# Substitutions in a minibinder against an Aphanomyces astaci peptidylprolyl isomerase

The target is a peptidylprolyl isomerase from Aphanomyces astaci, possibly a single domain of it. The site is mostly helical, with adjoining loops, and mixes hydrophobic side chains with polar and charged ones.

Target sequence: MELSKTIGEQSIVGVKVDLATQCKAQGNEAFKSKEFRRAEGYYKKGLQFLEAPQTCQYSQEELMTVGPVLATLHVNIAACCLQGSTVDSAKCILHCTQAIKHDPLNVKAWYRRSQAFMKQKEFALAKDDVTHALGLDQQPSTSIVTLRRHLVALQAASAKVKAAEIASFQHIFRS

Starting 75-residue minibinder: MSPPDREEREILDELQAVLQELIQKEPDDEAARQRLKARFEALRARFENRQPGEDAELTRSVEEHIEFLEALLKN

Structure prediction before any mutation:
């Protein structure tokens, strides 16, 4: 096996994190191969390792390690929901919301939830989330350029829907 | 390390091996799942019938791994 530097044994929390990290790696390999359902399966398996048993409670110190891993797994599931021919925006929103709960500093979680809200034409909610993502300091995984491009697209889509509503309203009153 | 502590360590190592194999098996390989479940149940029985060791942290770790595997292998 591998060399241990301590006379103790690895804690159960450490075991769970290691297993979940291996699941994340397996999911990432499937995602790169565009096998999004298979990738999602591995990410969910990682969540199961971290959440079992149902009576499991993490200390505040343990949550500093476990929380970001839970958030990353949820964000990766959300990314799977945005792929393919049929986007599941509702599922994406649920997982991004869980990711934000576990790690509110996860820029990708806010960004992907904004994308999902935009798909649902919930433009105010989408704007709130991308604005929050833009306001977060230290964004190592998502560039400001990507977030600003998304905000511009969101504003354009919102304006298009508003213009269509005005035209429909004018038609009703002419008849 | 006392002989009972050594026994608990051996059980812990085997429980961790079961966890690693559980990751490596294909999701729908039910035969592999049942073999791993049987290995786990034997390890749980071996722990329950053991001479208790003196290392309380080791014993707690084994108990935590057993609880974890029970949840993972529950149908």
């Amino acid at each position: 096996m591998e060399l241990s530097k301590t006379i103790g044994e690895q804690s159960i929390v450490g075991v769970k994190v290691d297993l979940a990290t291996q699941c994340k790696a397996q999911g990432n390999e499937a995602f790169k191969s565009k096998e999004f359902r298979r990738a999602e399966g591995y990410y969910k398996k990682g969540l199961q390792f971290l959440e079992a048993p149902q009576t499991c409670q993490y200390s505040q110190e343990e949550l500093m390690t476990v929380g970001p891993v839970l958030a990353t797994l949820h964000v990766n599931i959300a990314a799977c929901c945005l792929q393919g021919s049929t986007v599941d925006s509702a599922k994406c929103i649920l997982h991004c919301t869980q990711a934000i709960k576990h790690d509110p500093l996860n820029v990708k979680a806010w960004y992907r939830r904004s994308q999902a809200f935009m798909k649902q034409k919930e433009f105010a909610l989408a704007k709130d989330d991308v604005t929050h993502a833009l306001g977060l300091d230290q964004q190592p995984s998502t560039s400001i350029v990507t977030l600003r491009r998304h905000l511009v697209a969101l504003q354009a889509a919102s304006a298009k829907v508003k213009a269509a509503e005005i035209a429909s309203f004018q038609h009703i009153f002419r008849s | 390390m006392s002989p009972p502590d050594r026994e608990e360590r051996e059980i812990l190592d085997e429980l961790q091996a079961v966890l690693q194999e559980l990751i490596q098996k294909e999701p729908d390989d039910e035969a592999a799942r049942q073999r791993l479940k049987a290995r786990f149940e034997a390890l749980r029985a071996r722990f329950e019938n053991r001479q208790p060791g003196e290392d309380a942290e080791l014993t707690r770790s084994v108990e935590e791994h057993i609880e974890f595997l029970e949840a993972l292998l529950k149908n």

Structures and binding outcomes here are all model predictions, so experiments might show something different.

At the start, the binder's first helix lies against target Leu19, Gln22, Lys45 and Phe49, while its third helix covers target Ile12, Lys16, Leu19, Phe49, Ala52 and Pro53. Each mutant is made from, and compared with, the best design so far, called the template.

## K25A

For the K25A mutant, the predicted strength of binding grows. Binder Lys25, in the loop after helix 1, only grazes target Lys45, whereas Ala25 makes a backbone hydrogen bond to it. Removing a positive charge beside the target's lysine plausibly lets the loop settle closer. K25A enters the template.

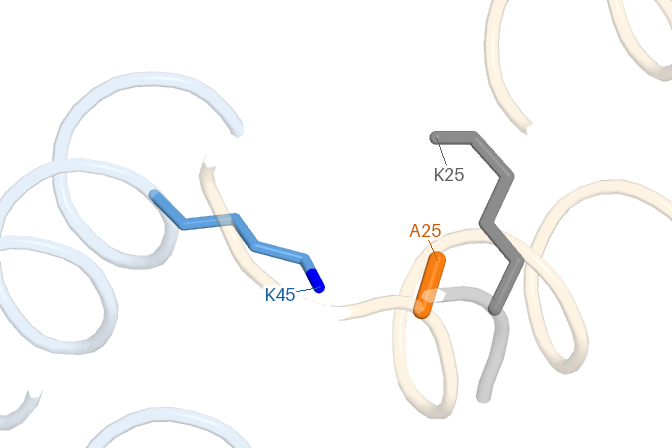
K25A beside target Lys45, with the old side chain gray, the new one orange and the target residue blue. These views use one predicted model apiece and draw its polar contacts as dashes; a bond that most other predictions lack is treated as absent in the text.

## L22Y and E26N

L22Y with E26N may render the binder far less potent than the template, by prediction. In the template, the backbone of Leu22 hydrogen-bonds to target Lys45, and loop residue Glu26 forms a salt bridge with target Arg38 and a hydrogen bond to target Tyr42. The mutant cannot be placed reliably on the target. Added bulk, lost charge or both could be responsible.

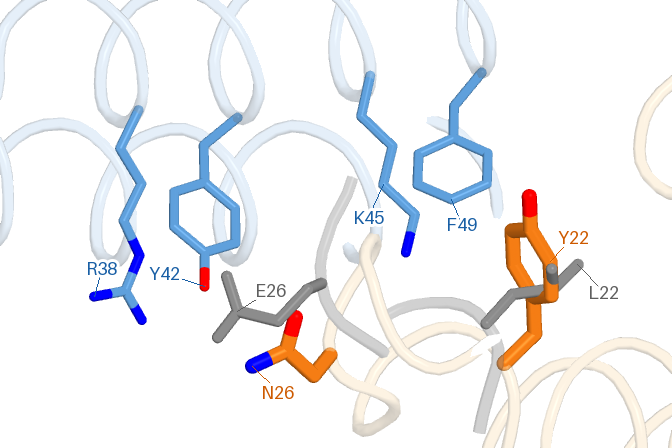
L22Y and E26N with target Arg38, Tyr42, Lys45 and Phe49.

## Q16V

Our model suggests that Q16V hinders recognition of the target. Binder Gln16, in helix 1, has no lasting target contact, while Val16 rests against target Ile7. That added contact does not explain the decline, though valine's low helix propensity might.

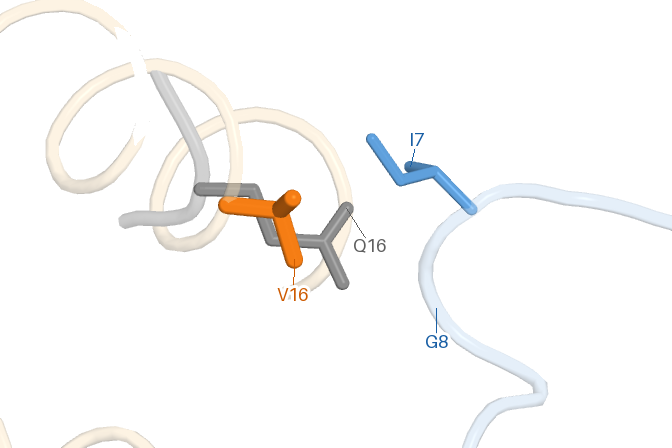
Q16V with target Ile7 and Gly8.

## Q24R and F68L

Together, Q24R and F68L probably improve binding, as modelled. At the end of binder helix 1, Gln24 brushes target Gln26 and Lys45, and Arg24 brushes only the former. In helix 3, Phe68 contacts target Ile12, Lys16, Leu19, Phe49 and Ala52, of which the smaller Leu68 keeps Lys16 and Ala52. These reduced contacts leave the gain unexplained, and neither substitution can take the credit alone. Both are carried forward.

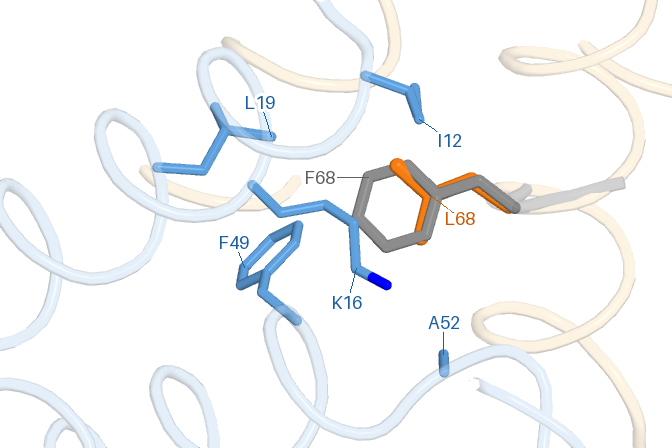
F68L with target Ile12, Lys16, Leu19, Phe49 and Ala52.

## E26V

The E26V mutant is predicted to be a weaker binder than the template. Binder Val26 gives up glutamate's salt bridge to target Arg38 and only skims target Tyr42, its former hydrogen-bond partner. This single substitution suggests that the loop benefits from a carboxylate facing the arginine.

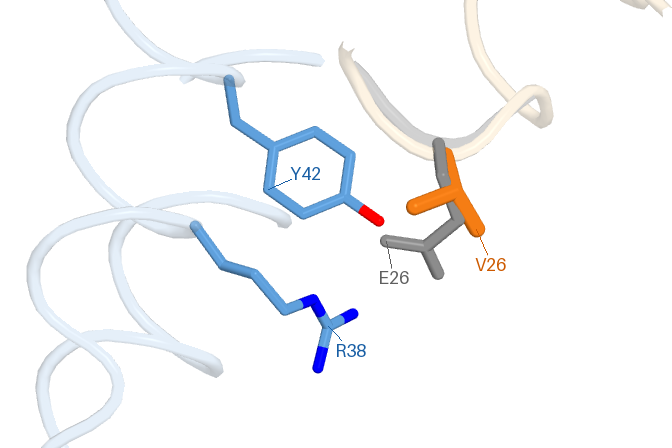
E26V with target Arg38 and Tyr42.

## D13H and Q20F

For the mutant with D13H and Q20F, both in helix 1, computed binding strength shrinks. Binder position 13 makes no stable target contact with either side chain. Gln20 lightly touches target Leu19 and Gln22, and Phe20 only the latter. Binder Gln16 gains a hydrogen bond to the backbone of target Ile7. The contacts offer no clear cause for the loss.

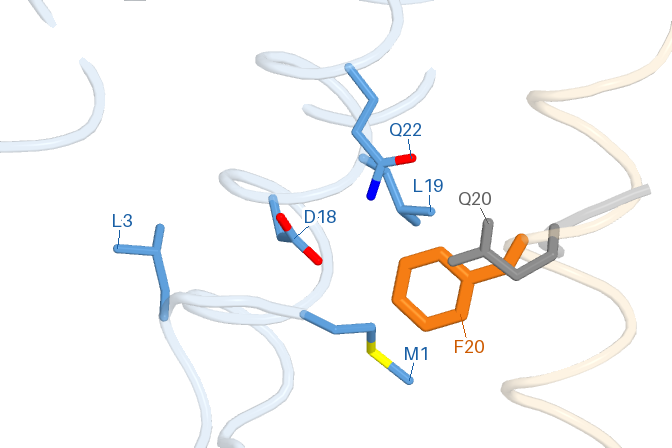
Q20F with target Met1, Leu3, Asp18, Leu19 and Gln22.

## E64M

E64M may leave the binder less potent than the template, according to the model. In helix 3, both Glu64 and Met64 lie against target Ile12. Elsewhere, binder Ile23 gains contact with target Cys23 but loses its backbone hydrogen bond to target Lys45, so the cost may be indirect.

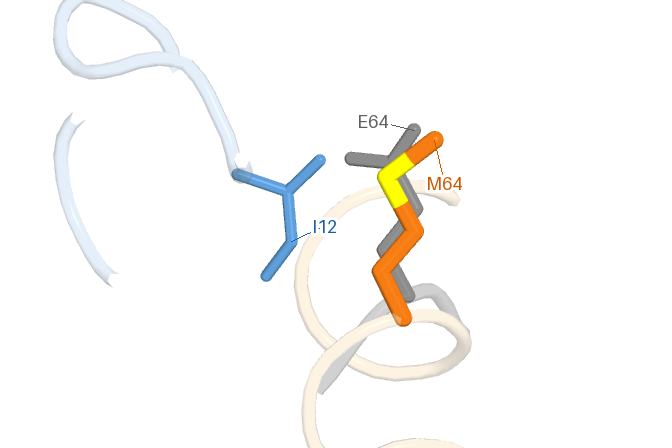
E64M with target Ile12.

## I23M

Our model suggests that I23M greatly enhances recognition of the target. Binder Met23, in helix 1, keeps isoleucine's packing against target Leu19, Gln22 and Phe49 and also reaches target Cys23. Its backbone still bonds to target Lys45, though no longer to target Gln26. The hydrogen bond to target Tyr42 now comes from the backbone of binder Arg24 instead of from Glu26. The longer, flexible side chain seems to fit this largely hydrophobic patch better than branched isoleucine. I23M joins the template.

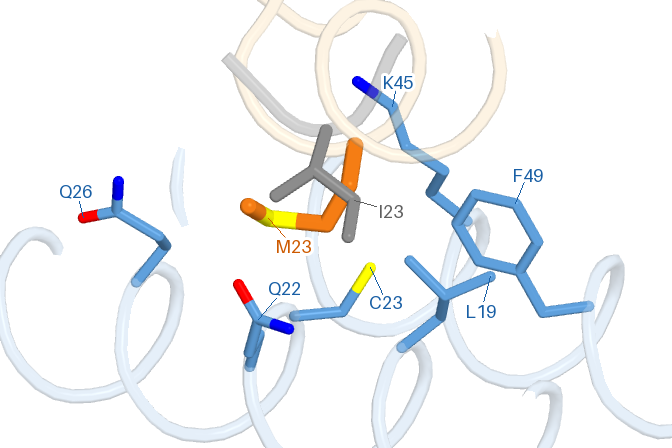
I23M with target Leu19, Gln22, Cys23, Gln26, Lys45 and Phe49.

## A25I

A25I probably makes no difference to modelled binding. Binder Ala25 and Ile25 both bond to target Lys45 through the backbone, which may be why either uncharged side chain serves. Binder Gln20 gains a hydrogen bond to target Gln22, while binder Arg9 loses its salt bridge with target Glu9. The template keeps Ala25.

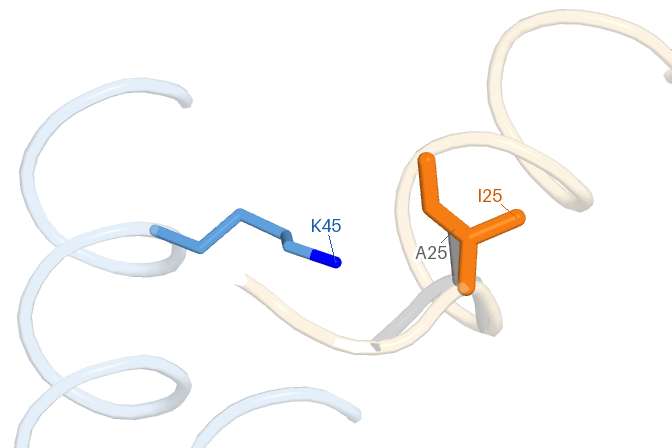
A25I with target Lys45.

## R24S

The R24S mutant is about level with the template in predicted binding. Binder Ser24 preserves arginine's backbone hydrogen bond to target Tyr42, suggesting that the long, charged side chain adds little here. Again, binder Gln20 gains its bond to target Gln22 and binder Arg9 loses its bridge. Arg24 stays.

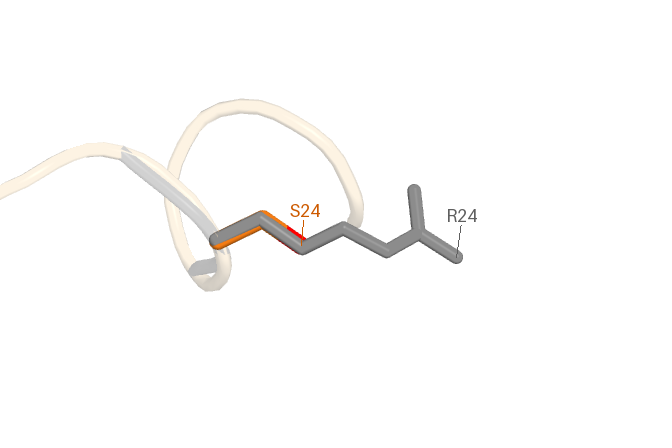
R24S, with no target residue near enough to be drawn.

## S61I

For the S61I mutant, the expected strength of binding persists. Ser61, in binder helix 3, grazes target Gly8, whereas Ile61 leans on target Glu9. A hydrophobic contact with this charged loop residue apparently earns little, and Ser61 remains.

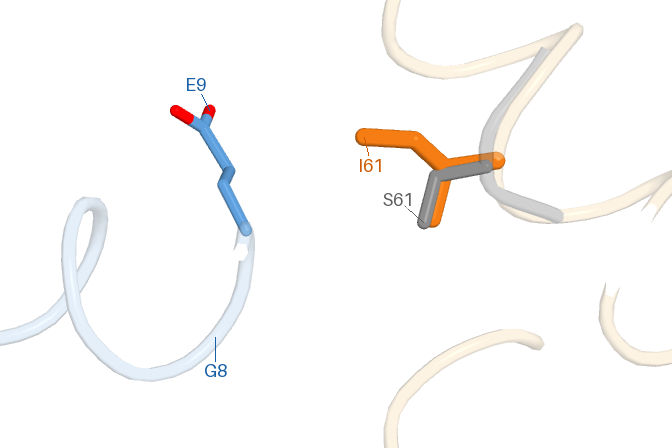
S61I with target Gly8 and Glu9.

## L68Y

L68Y may leave the binder about as potent as the template, as computed. Binder Tyr68 keeps leucine's contacts with target Lys16 and Ala52, adds target Ile12 and Phe49, and hydrogen-bonds to the Phe49 backbone. However, binder Arg9, Glu67 and Leu72 lose their respective contacts with target Glu9, Pro53 and Gln48. Gains and losses may cancel, and Leu68 is retained.

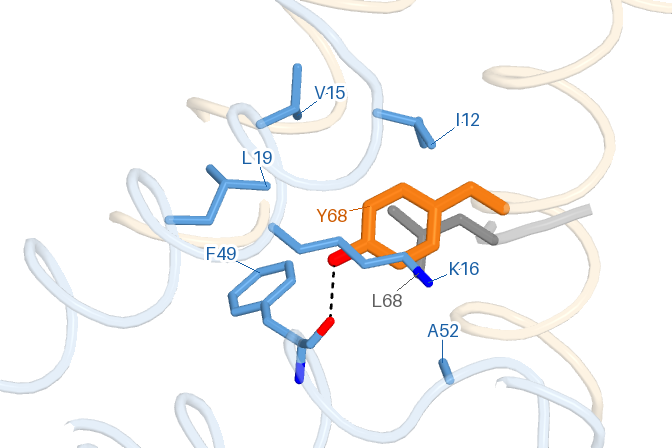
L68Y with target Ile12, Val15, Lys16, Leu19, Phe49 and Ala52.

## L19F and E26F

Our model suggests that L19F with E26F severely hinders recognition of the target. In the template, binder Leu19 in helix 1 meets the target's own Leu19, and binder Glu26 lies along target Arg38 in a salt bridge. No dependable bound arrangement emerges for the mutant. Losing the acid likely contributes, and phenylalanine might crowd binder position 19, but the effects cannot be separated.

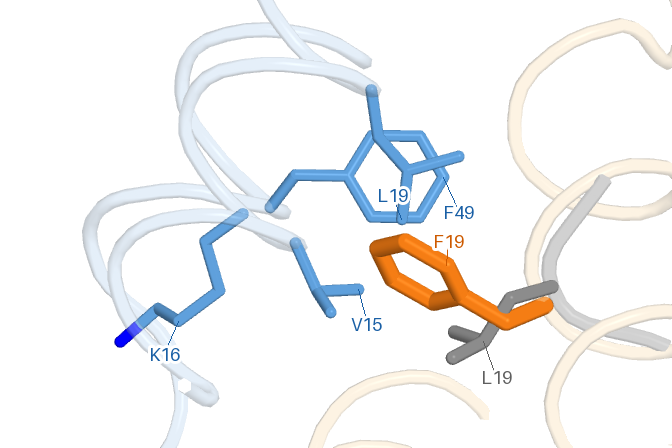
L19F, laid onto the template's pose, with target Val15, Lys16, Leu19 and Phe49.

## L19M and E26K

L19M with E26K probably impairs binding, and by a large predicted margin. Binder Met19 maintains the contact with target Leu19, but Lys26 replaces the salt bridge with a positive charge close to target Arg38. Binder Arg24 also loses its backbone bond to target Tyr42. Repulsion is a likely cause, although L19M is not tested alone.

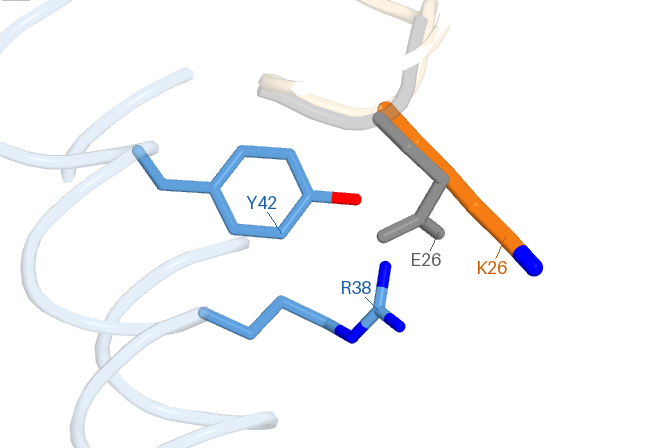
E26K with target Arg38 and Tyr42.

## Q20S and E26W

The mutant with Q20S and E26W is predicted to be a far weaker binder than the template. Binder Gln20 skims target Asp18, Leu19 and Gln22, and Ser20 only target Leu19. Binder Trp26 lies against target Arg38 and Tyr42 but cannot form glutamate's salt bridge. The binder's Arg9 bridge and Arg24 backbone bond also disappear. Aromatic packing seems a poor replacement for charge pairing, though Q20S may share the blame.

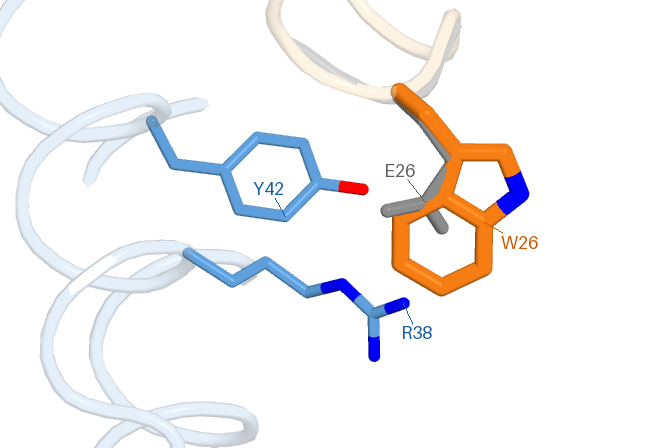
E26W with target Arg38 and Tyr42.

## E67M

For the E67M mutant, modelled binding strength holds about steady. Glu67, in binder helix 3, sits against target Pro53, which Met67 only brushes, and binder Arg9 loses its bridge to target Glu9. Neither contact appears decisive. The template keeps Glu67.

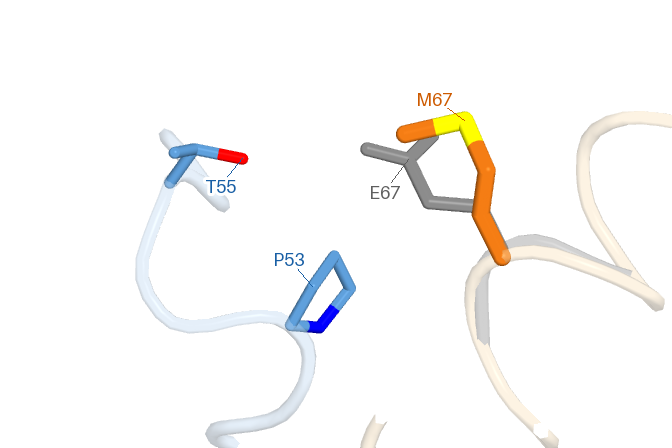
E67M with target Pro53 and Thr55.

## H65D

H65D may render the binder far less potent than the template, by prediction. His65, in binder helix 3, covers target Ile12, while Asp65 holds no steady contact. The binder shifts: its Leu19 reaches target Leu3, and its Met23 leaves target Gln22 while gaining a backbone bond to target Gln26. Its Arg9 bridge and Arg24 backbone bond are lost. A short, charged side chain probably suits the hydrophobic isoleucine poorly, unsettling the wider interface.

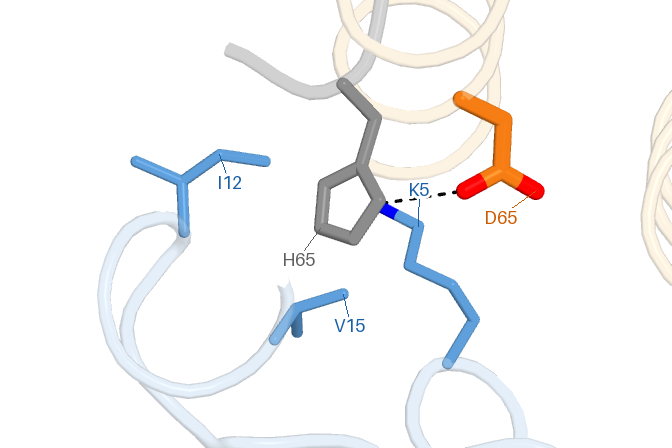
H65D with target Lys5, Ile12 and Val15.

## The final design

The best design carries I23M, Q24R, K25A and F68L. It is predicted to bind far better than the start, with a confidently modelled interface.

Final sequence: MSPPDREEREILDELQAVLQELMRAEPDDEAARQRLKARFEALRARFENRQPGEDAELTRSVEEHIELLEALLKN

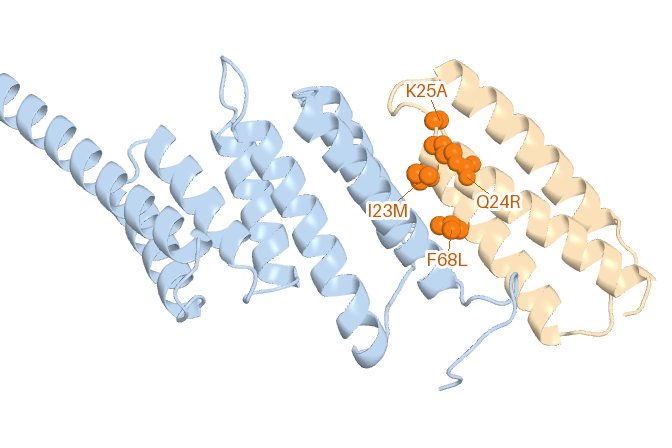
The final complex, with the target pale blue, the binder pale orange and side chains that differ from the start as orange spheres.

## What this target wants from a binder

The predictions favor methionine at binder position 23, reaching across target Leu19, Gln22, Cys23 and Phe49, and glutamate at position 26, paired with target Arg38. The backbone of binder residues 22 to 25 bonds to target Lys45 and Tyr42. Binder position 25 does better uncharged than as lysine, while position 24 accepts arginine or serine. Leucine is the safest choice at binder positions 19 and 22, although alternatives are tried only alongside the loss of Glu26.

On helix 3, the predictions favor keeping binder His65 and Glu64 against target Ile12. Leucine or tyrosine serves at binder position 68, and positions 61 and 67 tolerate the substitutions tried. The salt bridge from binder Arg9 appears dispensable.

They argue against a neutral or positive residue at binder position 26, aspartate at 65, methionine at 64 and valine at 16. Extra hydrophobic contact alone does not reliably improve predicted binding.